# Mutations in a minibinder against MobB

The target is a bacterial molybdopterin-guanine dinucleotide biosynthesis protein B (MobB) domain-containing protein.

Target sequence: MKVFGFAGYSGSGKTTLIENVIPVLVKQGLRVSLVKHAHHAFDVDQPGKDSYRHRQAGATEVMLTSASRWVLMHETGGQPEPELPQQLRRMSPCDIVLVEGFKKQPIPKLEIHRKAHGAPFLFQDDPHIVAIATDEVVDTTMPQFALDDYRNIAAFVLASAADFDPESQE

Starting binder sequence: GIRFRSDGRDYVALLYRRPNMKGEDLYFLQVVPASNLNRSVAFMAIDERTYREIERGEARLEVRGEEVIVSGLQ

Here is the predicted structure of the unmutated complex.
């Protein structure tokens, strides 16, 4: 499988760009998966449901499954958050995994930047940022794309993604 | 960048050489309109030979829709 990351401040349009890159890759016949680093506590379960109650009772893992989808809920139990390679090994076979967040991970990444946010460019401090999508012209030697240049961003992502072998201990 | 004309329009060819995580070089061609450097016409991975031919002015560049055709001047 291939892996490629997306970096940007909240509100930079990172989620929107990813949402529009995915269908470009899928239309090429690729199986596309995504890993997102959530900044806030989240729960895909509801209070009062049996699975919620089982987790509150101390179950480490609870699986919900149906005809259309399933989810495995794993409680870290105060253990260190798993690193990106551990989470990639849990993924079913696919052609490419898109990574949203995990800003410290040493994977090739594209930065999303909007002039109006006024935030510093991340590529100045992260050598793993290898391209930028932005609404301004930037003084850099790496490839630059307009924020809505989804077809060409997808082509870059696929060509630049790193190989990850989930069967090896890499 | 390398300026060229195709079908009466002016373009700029931008070349990129960057290592992958294994230290192997990747080569890219990006073509933008001369009038709007922030909007790609095309972006494509190319081999080292094609990269060097374009870099040295030994290649002909032609825009066809959202594609760029690269051919030798030979």

All structures and binding outcomes here are computed predictions, not measurements.

## Glutamine 30 to valine

Does mutating the binder's glutamine 30 to valine raise, lower or preserve predicted binding?

It lowers it. Gln30, on the binder's third strand, hydrogen-bonds to the backbone of target Gln144. Valine's short, nonpolar side chain cannot make that bond and finds no lasting contact, which probably explains the loss. The starting design remains the baseline.

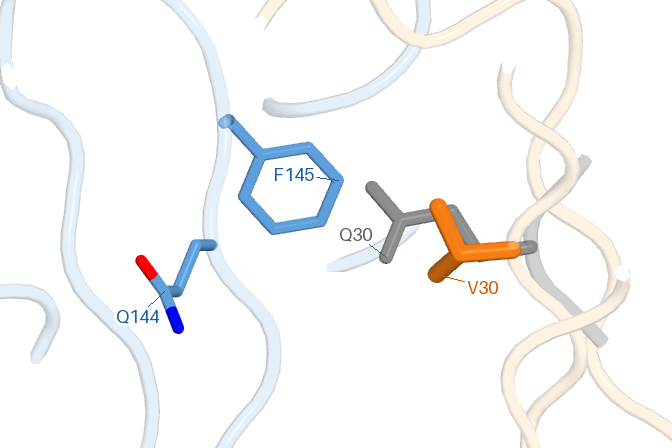
Glutamine 30 (gray) to valine (orange), with target Gln144 and Phe145 in blue. In every panel, a dashed line is a polar contact in that particular model; the text goes by what most predictions agree on, which may be fewer bonds.

## Phenylalanine 43 to tyrosine

Should the candidate with phenylalanine 43 to tyrosine bind worse than the baseline?

Yes, it is predicted to bind far worse. On the fourth strand, Phe43 nestles among target Pro143, Phe145, Asn152 and Phe156. With tyrosine, no reliable complex emerges. This largely nonpolar site may have neither room nor a partner for the added hydroxyl, and Phe43 stays.

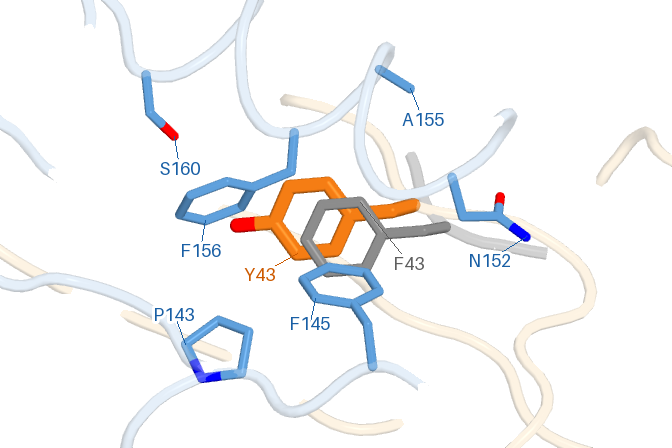
Phenylalanine 43 to tyrosine, with target Pro143, Phe145, Asn152 and Phe156.

## Serine 40 to asparagine, valine 41 to tryptophan, glutamate 66 to glutamine

What affinity change is expected from serine 40 to asparagine, valine 41 to tryptophan and glutamate 66 to glutamine together?

A large predicted decrease. In the baseline, Ser40 hydrogen-bonds to target Asp149, while target Arg151 has a backbone hydrogen bond with Val41 and a salt bridge with Glu66. The candidate cannot be placed with confidence. Tryptophan's bulk or the lost charge could be responsible, but neither is isolated, and all three mutations are dropped.

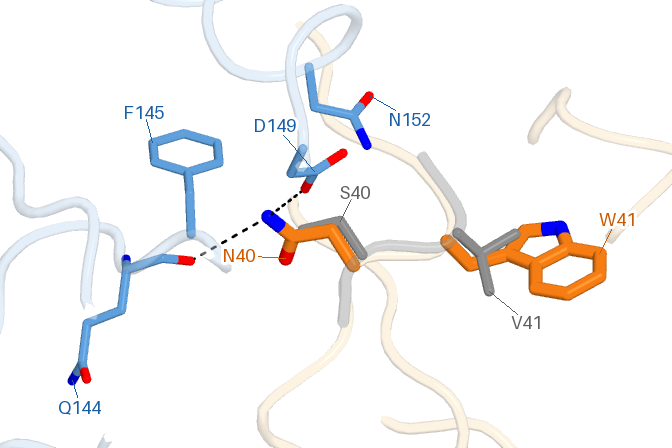
Serine 40 to asparagine and valine 41 to tryptophan, with target Gln144, Phe145, Asp149 and Asn152.

## Glutamate 66 to aspartate

Does glutamate 66 to aspartate raise, lower or preserve modelled binding?

It preserves it. This loop residue keeps its salt bridge to target Arg151, though the shorter side chain no longer lies against the arginine. The extra reach seems dispensable. The baseline keeps Glu66.

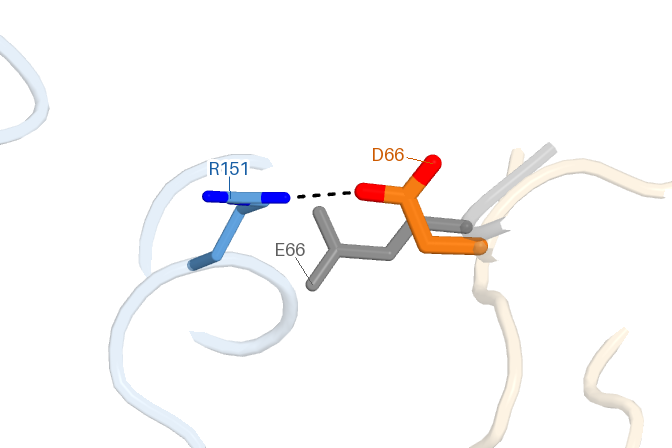
Glutamate 66 to aspartate, with target Arg151.

## Arginine 18 to glutamate

Should arginine 18 to glutamate weaken binding relative to the baseline?

Yes, the predicted loss is large. Arg18, on the second strand, only grazes target Val130, yet glutamate leaves no dependable binding arrangement. So slight a contact does not explain the result, although a short, negative side chain may be poorly tolerated beside nonpolar surface. The mutation is dropped.

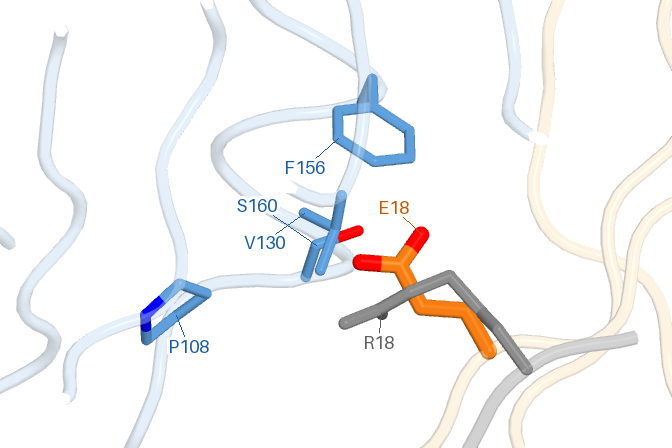
Arginine 18 to glutamate, laid onto the earlier design's pose, with target Pro108, Val130, Phe156 and Ser160.

## Alanine 42 to glutamine

What is the expected affinity change for alanine 42 to glutamine?

An increase is predicted. On the fourth strand, alanine brushes target Asn152, and glutamine only lightly touches Asn152 and Arg151. Meanwhile, binder Tyr16 loses target Thr141 and binder Met21 loses target Ala162. These contacts leave the gain unexplained. Gln42 joins the baseline.

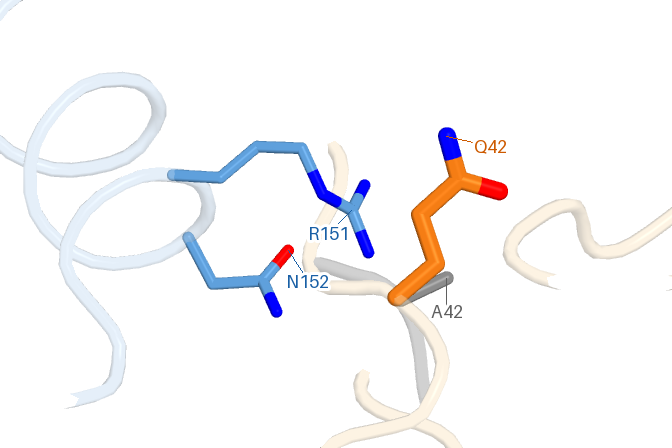
Alanine 42 to glutamine, with target Arg151 and Asn152.

## Serine 40 to valine

Is serine 40 to valine predicted to raise, lower or preserve binding?

To preserve it. This loop position trades a hydrogen bond to target Asp149 for packing against target Asn152, while other contacts shift around binder Arg18, Met21 and Phe43. The gains and losses may cancel. Ser40 stays.

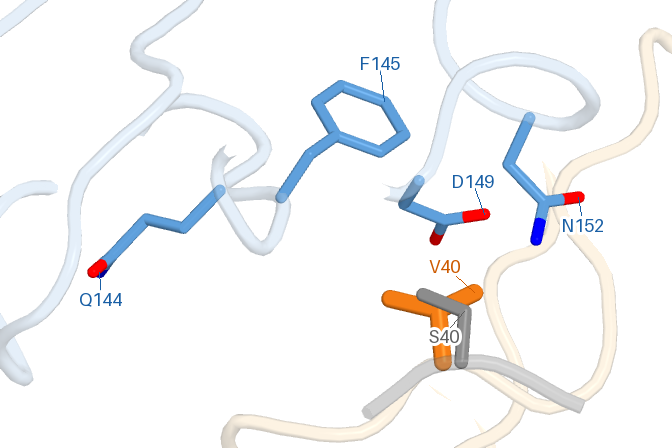
Serine 40 to valine, with target Gln144, Phe145, Asp149 and Asn152.

## Leucine 26 to histidine

Should the candidate with leucine 26 to histidine bind worse than the baseline?

No, its computed binding is about the same. Leu26, on the third strand, skims target Ala159 and Ser160, and histidine skims only Ala159, so there is probably little to lose. Binder Leu37 gains contact with target Glu136, while binder Phe28 loses target Phe156. Leu26 is retained.

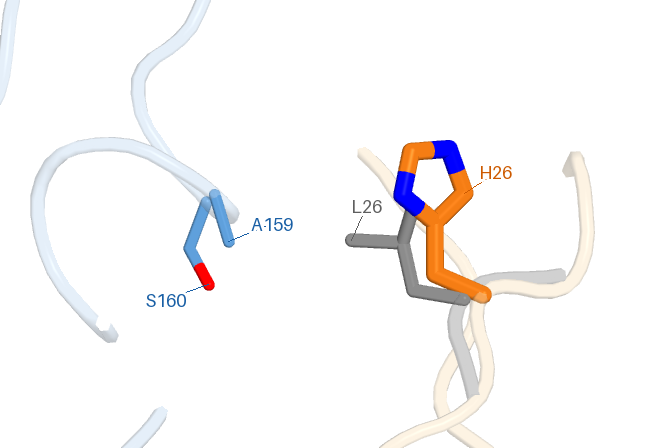
Leucine 26 to histidine, with target Ala159 and Ser160.

## Asparagine 38 to leucine

How is affinity expected to change with asparagine 38 to leucine?

It is predicted to increase. Asn38, in a binder loop, makes a backbone-to-backbone hydrogen bond with target Ala146. Leucine keeps that bond and also settles against target Thr134, Asp135, Glu136, Val137, Gln144, Phe145 and Ala146. Burying its branched, nonpolar side chain there likely supplies the gain. Binder Met21 also regains target Ala162. Leu38 is carried forward.

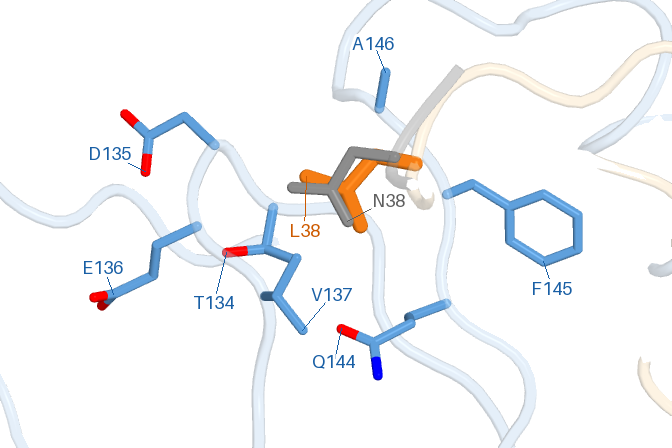
Asparagine 38 to leucine, with target Thr134 through Val137 and Gln144 through Ala146.

## Methionine 21 to isoleucine, glutamine 30 to tyrosine, leucine 38 to histidine

Do methionine 21 to isoleucine, glutamine 30 to tyrosine and leucine 38 to histidine together raise, lower or preserve predicted binding?

They lower it sharply, leaving no trustworthy model of the complex. The mutations put at risk Met21's contact with target Pro108 and Ala162, Gln30's bond to the target Gln144 backbone, and Leu38's broad packing, which the more polar histidine may not reproduce. Their effects cannot be separated, and the baseline stands.

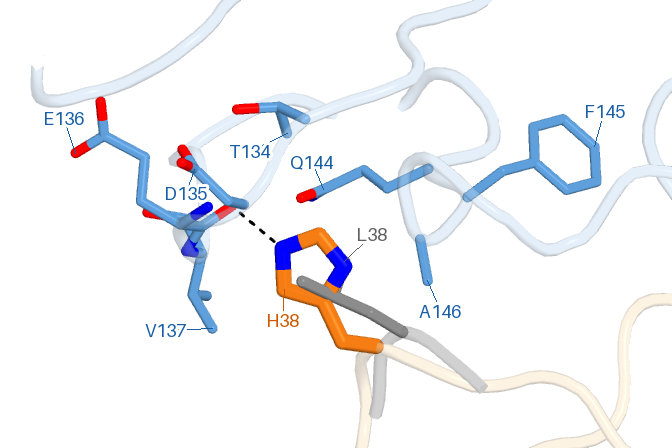
Leucine 38 to histidine, with target Thr134 through Val137 and Gln144 through Ala146.

## Tyrosine 16 to phenylalanine, methionine 21 to leucine, glutamate 66 to aspartate

Should combining tyrosine 16 to phenylalanine, methionine 21 to leucine and glutamate 66 to aspartate weaken binding?

No, it is modelled as about equal to the baseline. Phe16 keeps target Met142 and Pro143 and adds Thr141. In its loop, Leu21 keeps target Ala162 but loses Pro108. Asp66 touches target Arg151 without the salt bridge. Each replacement resembles the original chemically, which may limit the net effect. None is kept.

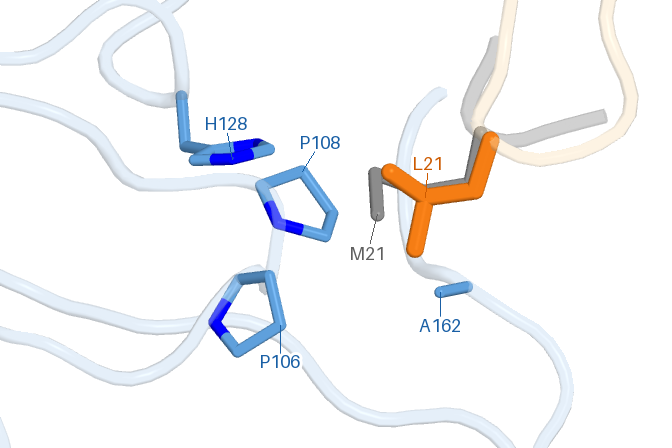
Methionine 21 to leucine, with target Pro106, Pro108, His128 and Ala162.

## Serine 40 to valine again

What affinity change is expected from serine 40 to valine in the current baseline?

None to speak of is predicted. Ser40 now has hydrogen bonds with both target Asp149 and Asn152. Valine loses them but still rests against Asn152, and packing elsewhere is both gained and lost. Those bonds appear replaceable, though the baseline keeps serine.

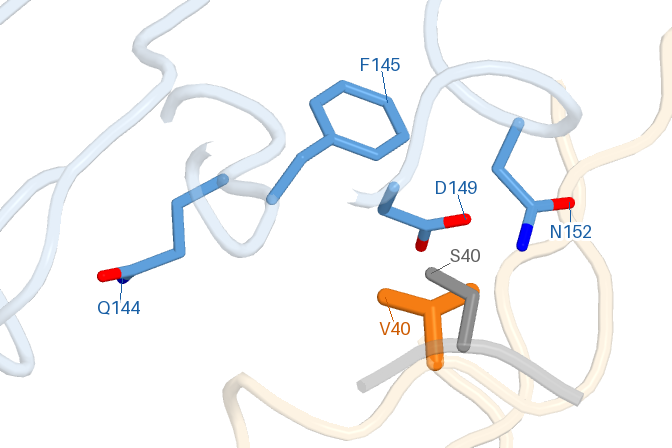
Serine 40 to valine, with target Gln144, Phe145, Asp149 and Asn152.

## Serine 6 to histidine, arginine 18 to phenylalanine, phenylalanine 43 to methionine

Do serine 6 to histidine, arginine 18 to phenylalanine and phenylalanine 43 to methionine together raise, lower or preserve computed binding?

They raise it. Position 6, on the first strand, has no lasting target contact before or after. Arg18 leans on target Met142 in the baseline, whereas Phe18 meets target Val130 and Phe156, nonpolar partners suited to its ring. Flexible Met43 retains Phe43's contacts, including the backbone hydrogen bond with target Asn152.

Binder Tyr16 also regains target Thr141, and binder Leu26 and Phe28 close onto target Ser160. Better nonpolar packing is a plausible cause, but no single mutation can be credited. All three enter the baseline.

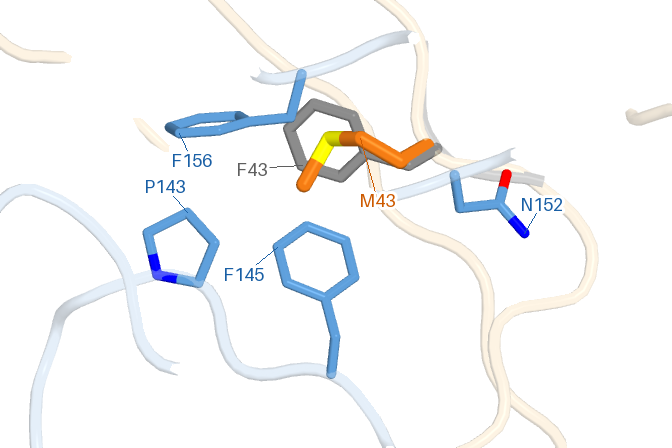
Phenylalanine 43 to methionine, with target Pro143, Phe145, Asn152 and Phe156.

## Arginine 39 to lysine

Should the candidate with arginine 39 to lysine bind worse than the baseline?

No, it is expected to bind about as well. Either residue forms a salt bridge from this loop to target Asp148, suggesting that either positive group serves. Arg39 stays.

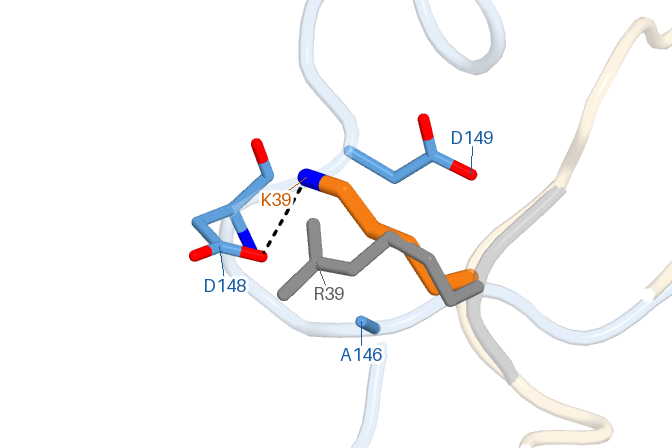
Arginine 39 to lysine, with target Ala146, Asp148 and Asp149.

## Phenylalanine 28 to isoleucine

What is the expected affinity change for phenylalanine 28 to isoleucine?

A predicted decrease. From the third strand, Phe28 covers Phe156, Ala159 and Ser160 on a target helix. Isoleucine scarcely reaches Ala159, and binder Met21 loses target Pro106. The smaller side chain apparently cannot span the surface that the ring does, so Phe28 remains.

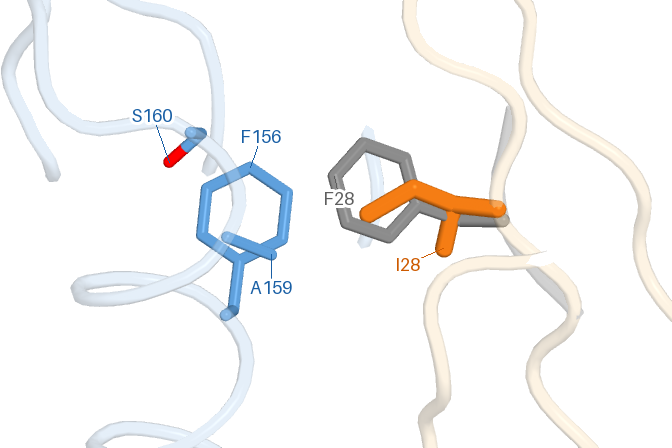
Phenylalanine 28 to isoleucine, with target Phe156, Ala159 and Ser160.

## Tyrosine 16 to phenylalanine

Does tyrosine 16 to phenylalanine alone raise, lower or preserve predicted binding?

It preserves it. Either ring extends from the second strand to lie against target Thr141, Met142 and Pro143, so the hydroxyl seems to add little. Tyr16 is retained.

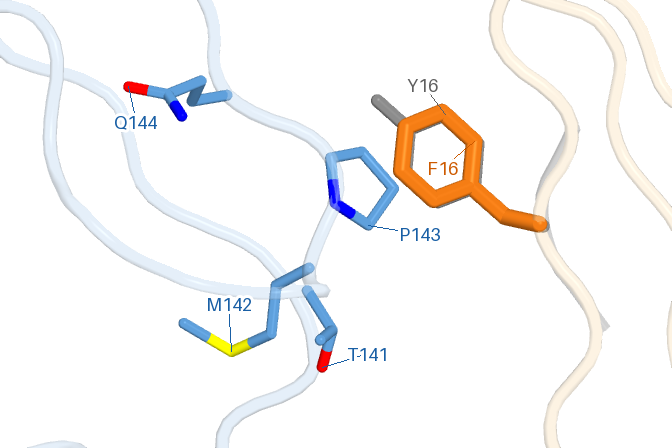
Tyrosine 16 to phenylalanine, with target Thr141 through Gln144.

## What does this target want from a binder?

The best design overall carries serine 6 to histidine, arginine 18 to phenylalanine, asparagine 38 to leucine, alanine 42 to glutamine and phenylalanine 43 to methionine. Its interface is modelled confidently, and it is predicted to bind far better than the starting design.

Final binder sequence: GIRFRHDGRDYVALLYRFPNMKGEDLYFLQVVPASNLLRSVQMMAIDERTYREIERGEARLEVRGEEVIVSGLQ

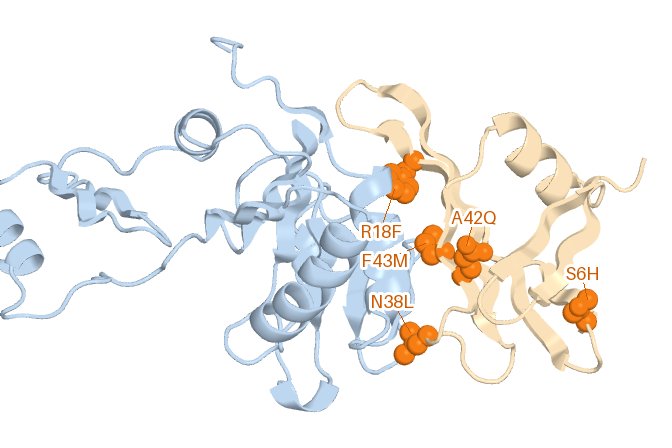
The final complex, with the target pale blue, the binder pale orange and side chains that differ from the start as orange spheres.

The predictions favor broad nonpolar packing. That means leucine at binder position 38, near target Val137 and Phe145, and aromatic rings at 28, against the target's Phe156 helix, and at 16, over target Pro143. They also favor Phe18 with Met43, though these appear only together and alongside His6.

Among polar binder residues, they favor Gln30 for its bond to the target backbone, and Gln42 for reasons that remain unclear. Either arginine or lysine at 39 pairs with target Asp148, and either acidic residue at 66 suits target Arg151. Position 26 tolerates histidine, and 40 tolerates valine.

The predictions argue against tyrosine at 43, glutamate at 18, and smaller, branched side chains that lose their reach to the target, such as isoleucine at 28 or valine at 30.